# Mutating an antibody against a RelE/ParE family toxin

The target is a type II toxin-antitoxin system RelE/ParE family toxin from Carbonactinospora thermoautotrophica.

Target sequence: MAYRIIFDPYADAVRKTLPLAAKVALRALLAALARDPTVVGRSVGGNPFHRSASFGKHGLVFYFDDMRQTITIKEIIWAK

Starting antibody, with VH and VL each numbered sequentially: VH: QVQLVQSGAEVKKPGASVKVSCKASGYNFTKYFMHWVRQAPGQRPEWMGWIDPELGITKYSQKFQDRVNLTRDTSASTVFMELINLRFEDTAIYYCIRMDYEFPWGQGTLVTVSS VL: EIVLTQSPLSLPVTLGQPASISCRSSQDLRHSNGYTFLNWFQQRPGQSPRRLIYKVSNRDSGVPDRFSGSGSGTDFTLRISRVEAEDIGVYYCMQSQSIHTTFGQGTRLEIK

Every structure and binding effect here is computed rather than measured.

## 1. VH K31V + VH L55G + VL N33I

Q: Is this mutant likely to strengthen binding?

A: No, it is predicted to weaken it greatly. In the starting design, VH Lys31 grazes target Arg42, VH Leu55 packs against target Leu60, and VL Asn33 rests on target Phe49. Glycine removes a hydrophobic side chain, which may hurt, but the mutant has no reliable pose to inspect.

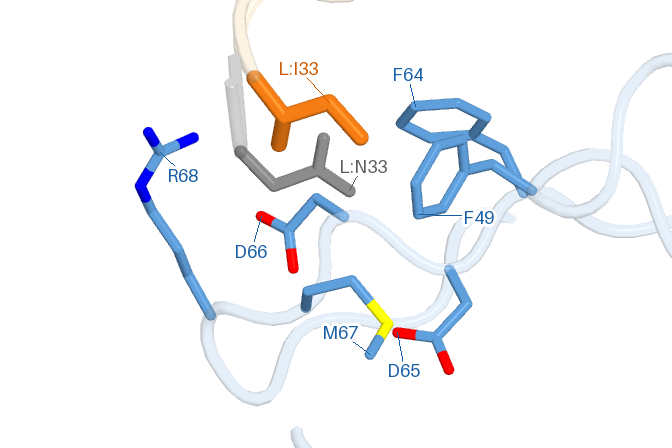
VL N33I near target Phe49 and Asp66, with the old side chain gray, the new one orange and target residues blue. These views use one predicted model apiece and draw its polar contacts as dashes; the discussion ignores those that don't recur across predictions.

## 2. VH L55N + VH I57L + VH D100K

Q: Keep, cut, or indifferent?

A: Cut; predicted binding worsens sharply, and the pose is uncertain. VH Leu55 and Ile57 normally share target Leu60, with Ile57 also reaching target Ile77 and Ala79. Polar asparagine may suit that greasy patch poorly, though D100K also reverses a charge beside target Gly45 and Gly46.

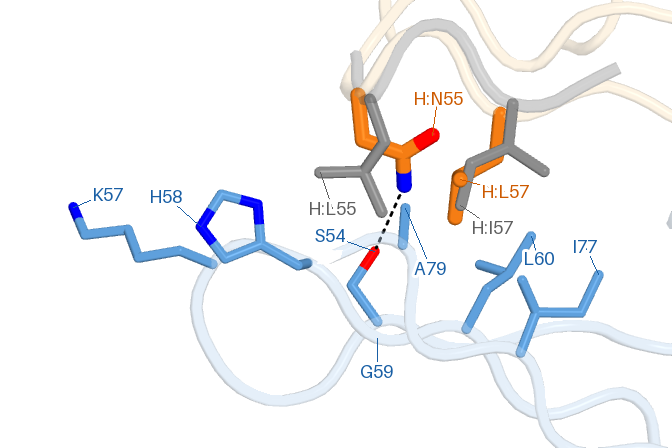
VH I57L and L55N near target Leu60, Ile77 and Ala79.

## 3. VH T30R + VH D100I + VL N33V

Q: True or false: this mutant is predicted to bind less tightly than the working design.

A: True, by a wide predicted margin. VH Thr30 and Asp100 only brush the target, while VL Asn33 lies against target Phe49. Arg30 might repel nearby target Arg42, but without a dependable pose that is a guess.

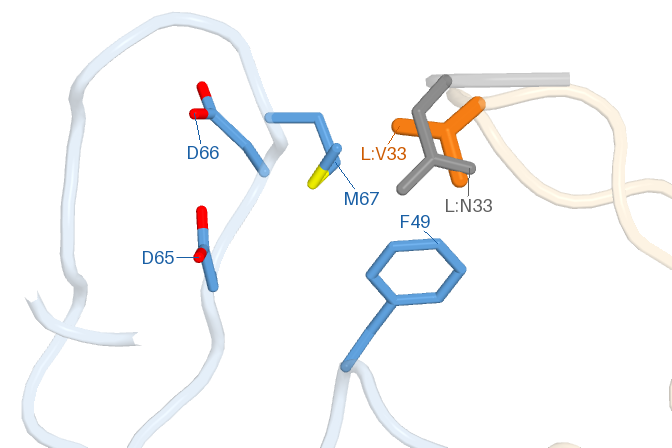
VL N33V near target Phe49 and Asp66.

## 4. VH Y32F + VH I57L + VL S96H

Q: Is this mutant predicted to bind more tightly?

A: No, predicted binding is far weaker, and no convincing pose emerges. VH Tyr32 has little contact to lose, but VH Ile57 covers the hydrophobic patch. VL Ser96 sits against target Gly46 and hydrogen-bonds through its backbone to target Asn47, where histidine may be too bulky.

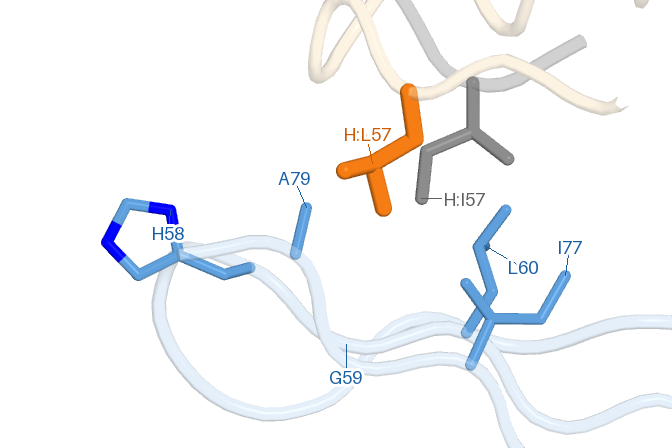
VH I57L near target Leu60, Ile77 and Ala79.

## 5. VH Y32F + VL Y35V + VL S96N

Q: What's the call: keep, cut, or indifferent?

A: Indifferent; predicted binding is flat, so the starting design stays. VH Phe32 still skims target Arg42, and VL Val35 still meets target Phe49. VL Asn96 trades packing on target Gly46 for a hydrogen bond to the target Gly45 backbone. Y32F is tolerated here, which suggests the other mutations explain mutant 4.

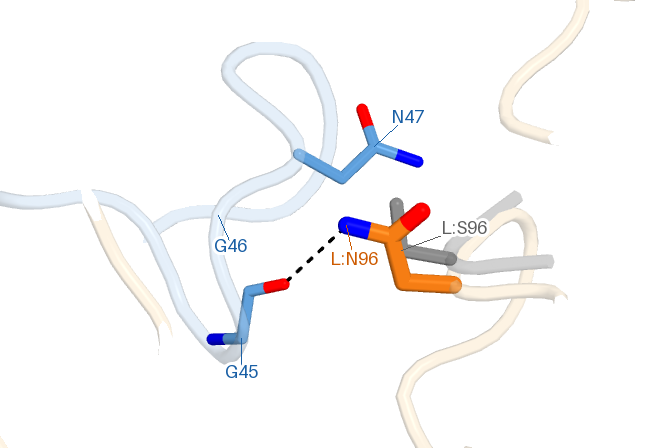
VL S96N beside target Gly45, Gly46 and Asn47.

## 6. VH L55N + VL N33D + VL S96G

Q: True or false: these mutations are expected to loosen binding.

A: True; modelled binding is much weaker, with no trustworthy pose. The original side chains pack against target Leu60, Phe49 and Gly46, respectively. VL Asp33 also brings negative charge near target Asp66, so several causes are plausible.

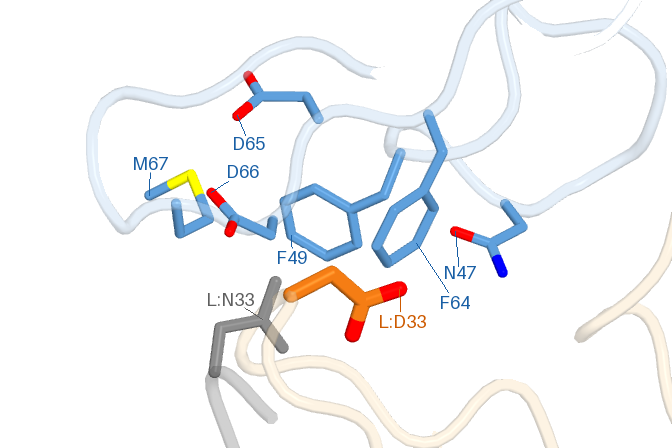
VL N33D, laid onto the earlier design's pose, near target Phe49, Asp65 and Asp66.

## 7. VH Y101D

Q: Is this mutation likely to strengthen binding?

A: Yes, it is predicted to, and it enters the working design. Neither tyrosine nor aspartate at this CDR-H3 position makes steady contact with the target. VL Ser96 does gain a hydrogen bond to the target Gly46 backbone, so the benefit may be indirect.

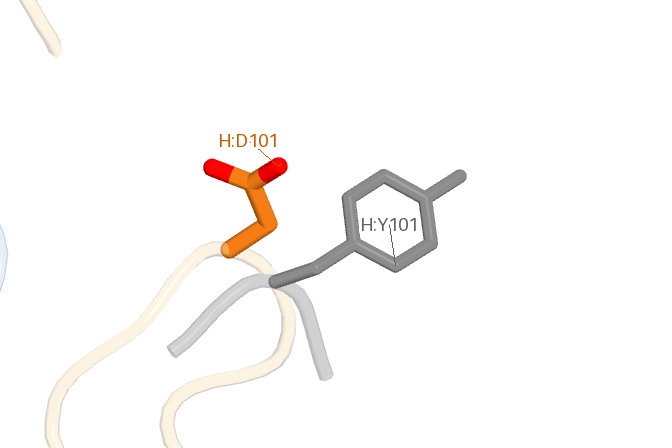
VH Y101D, with no target residue close enough to draw.

## 8. VH F33A + VH I57Y + VL N33V

Q: Keep this one, cut it, or shrug?

A: Cut; predicted binding worsens. VH Phe33 packs against target Arg42, Val44, Ser52 and Phe62, a surface alanine is too small to cover. VH Tyr57 loses target Ala79, and VL Ser96 loses its hydrogen bonds to target Gly46 and Asn47. Gains elsewhere, including closer packing by VL Val33, apparently fail to compensate.

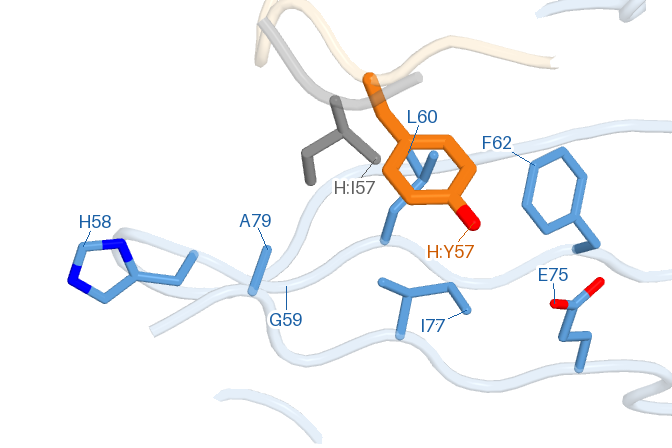
VH I57Y near target Leu60, Ile77 and Ala79.

## 9. VH F33Y + VL H31Y + VL S96T

Q: True or false: this mutant is predicted to bind less tightly than the working design.

A: False; it is predicted to bind more tightly, and all three mutations carry forward. VH Tyr33 gives up target Phe62 but keeps its other packing and hydrogen-bonds to target Ser52. VL Tyr31 retains histidine's contacts, adding a hydrogen bond to target His50 and packing on target Phe49. VL Thr96 preserves serine's interactions. Rings that both pack and hydrogen-bond plausibly suit this mixed surface, though no mutation is tested alone.

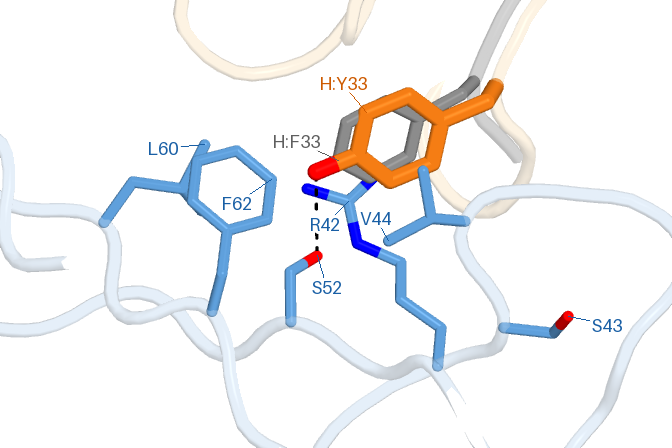
VH F33Y near target Arg42, Val44 and Ser52.

## 10. VH W50I + VL N33R + VL I99H

Q: Is this combination likely to improve binding?

A: No, it is expected to weaken it severely. VH Ile50 hardly reaches target Val44 and Phe62, which the broad tryptophan ring covers. VL Arg33 loses asparagine's packing on target Phe49 and its hydrogen bond to the target Asp66 backbone. VL His99 only grazes target His50, so contact thins at all three sites.

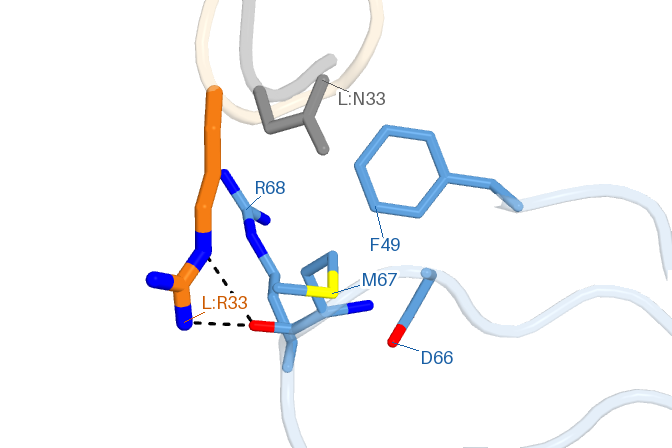
VL N33R near target Phe49, Asp66, Met67 and Arg68.

## 11. VH Y32H + VH D52E + VH T58S

Q: Keep, cut, or indifferent?

A: Keep; predicted binding improves, making this the working design. VH Glu52 retains aspartate's salt bridge to target Arg42, and its longer side chain also packs against target Leu60. VH His32 and Ser58 make no steady contact. Glu52 is therefore the natural explanation, but it is not isolated, and several VL contacts shift too.

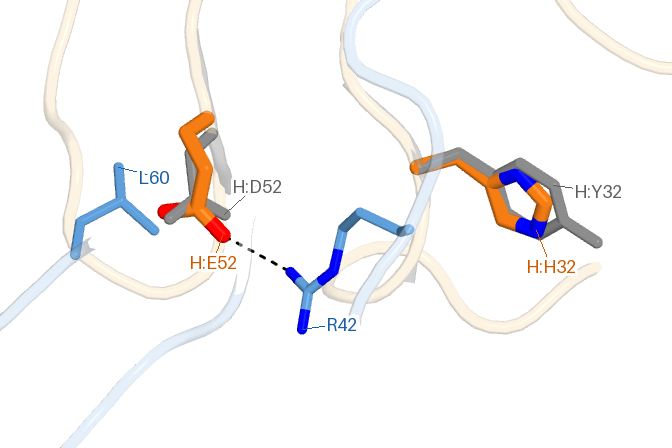
VH D52E and Y32H, shown with target Arg42 and Leu60.

## 12. VH N28T

Q: True or false: this mutation is expected to weaken binding.

A: False; computed binding is roughly equal, and the mutation is left out. Neither side chain at this CDR-H1 position steadily touches the target.

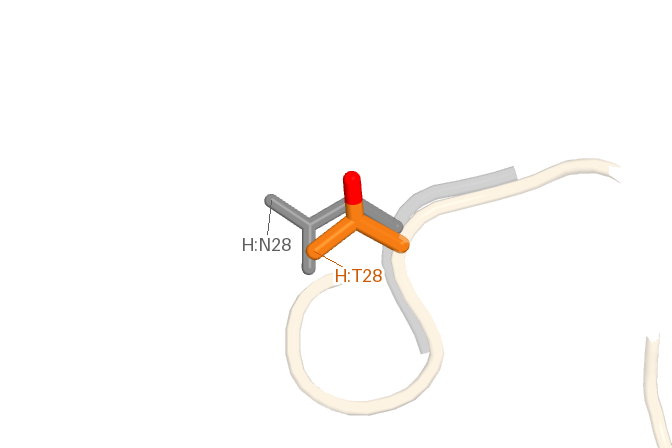
VH N28T, with no target residue near enough to show.

## 13. VL N33G

Q: Is glycine here likely to strengthen binding?

A: No, it is predicted to be neutral, so asparagine stays. In the current working design, VL Asn33 only brushes target Phe49 and Asp66 through Arg68. Glycine drops those contacts at no apparent cost, suggesting this side chain contributes little.

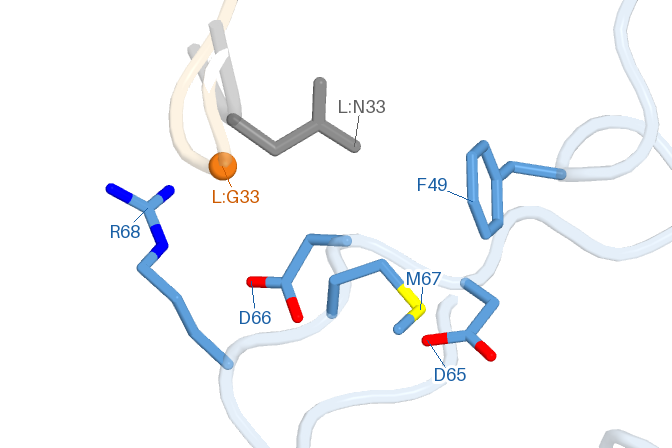
VL N33G near target Phe49, Asp66, Met67 and Arg68.

## 14. VH E54G + VL S98Q + VL T101Y

Q: Your call: keep, cut, or indifferent?

A: Indifferent; predicted binding is flat, and the working design stands. VH Gly54 forfeits a salt bridge to target Arg42. VL Gln98 now grazes target His50, while VL Tyr101, unlike threonine, packs on target Gly46 and hydrogen-bonds to the target Gly45 backbone. The gains and losses may cancel.

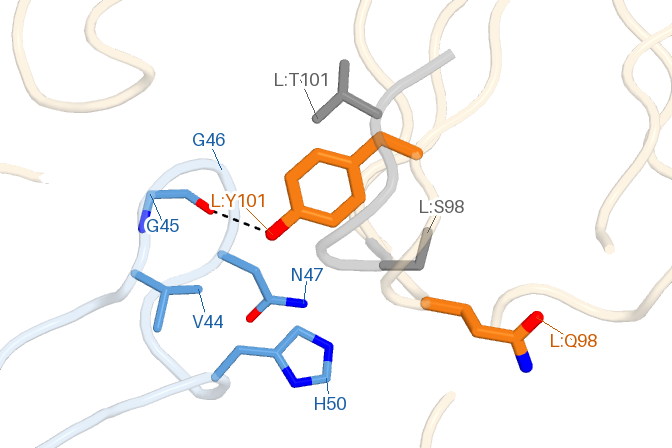
VL T101Y and S98Q near target Gly45, Gly46 and His50.

## 15. VH Y33F + VL F37Y + VL I99F

Q: True or false: this mutant is predicted to bind less tightly than the working design.

A: True, it is predicted to bind less tightly and is dropped. Without its hydroxyl, VH Phe33 cannot hydrogen-bond to target Ser52, which fits the reading of mutant 9. However, VL Phe99 also swaps target Val44 for Phe62, and VH Leu55 loses target Leu60. VL Tyr37 keeps phenylalanine's contacts.

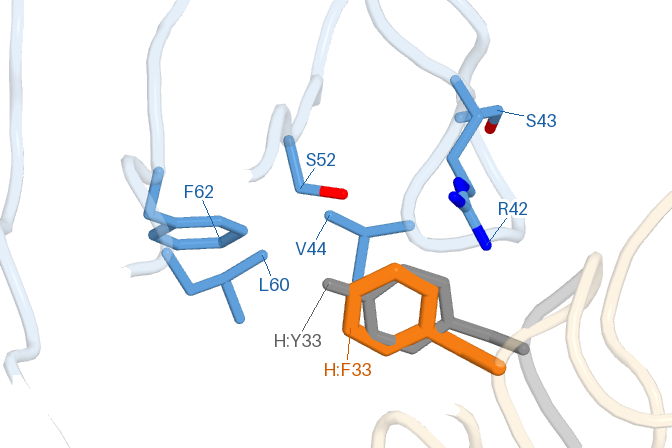
VH Y33F near target Arg42, Ser43, Val44 and Ser52.

## 16. VH I57L + VL Y35V + VL F37V

Q: Are these mutations likely to strengthen binding?

A: No, they are predicted to weaken it, so they are left out. VL Phe37 spans target Asn47, Pro48 and Phe49, and the smaller valine gives up that packing. VH Leu57 misses target Ala79. VL Val35 still contacts target Phe49, as in mutant 5, making it the least likely culprit.

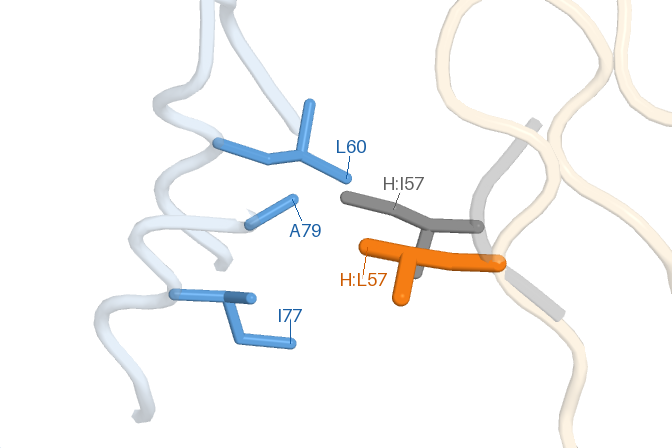
VH I57L near target Leu60, Ile77 and Ala79.

## What this target wants

Mutant 11 is the best design overall, with a confidently modelled interface and far better predicted binding than the start. It carries VH Y32H + F33Y + D52E + T58S + Y101D and VL H31Y + S96T.

Final sequence: VH: QVQLVQSGAEVKKPGASVKVSCKASGYNFTKHYMHWVRQAPGQRPEWMGWIEPELGISKYSQKFQDRVNLTRDTSASTVFMELINLRFEDTAIYYCIRMDDEFPWGQGTLVTVSS VL: EIVLTQSPLSLPVTLGQPASISCRSSQDLRYSNGYTFLNWFQQRPGQSPRRLIYKVSNRDSGVPDRFSGSGSGTDFTLRISRVEAEDIGVYYCMQTQSIHTTFGQGTRLEIK

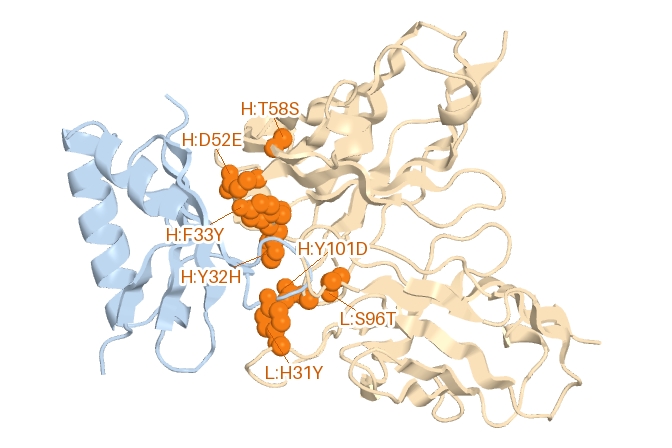
The whole final complex, with the target pale blue, the antibody pale orange and side chains that differ from the start as orange spheres.

The predictions favor aromatic rings at the core: VH Tyr33 on target Arg42, Val44 and Ser52, VH Trp50 on target Val44 and Phe62, VL Tyr31 on target Phe64, and VL Phe37 on target Asn47 through Phe49. They also favor hydrophobic VH Leu55 and Ile57 over the target Leu60 patch, and VL Ile99 against target Val44 and His50.

Charges pair up around that core, with VH Glu52 and Glu54 meeting target Arg42, and VH Lys59 meeting target Glu75. The target's Val44 to Asn47 loop offers hydrogen bonds to VH His35, the backbones of VH Met99 and VL Gln97, and a compact polar residue at VL 96. Away from the contacts, aspartate is preferred to tyrosine at VH 101.

The predictions argue against shrinking VH Phe33 or Tyr33, VH Trp50 or VL Phe37, and against replacing VH Leu55, VH Ile57 or VL Ile99. Those warnings all come from combined mutations, so the individual costs remain uncertain.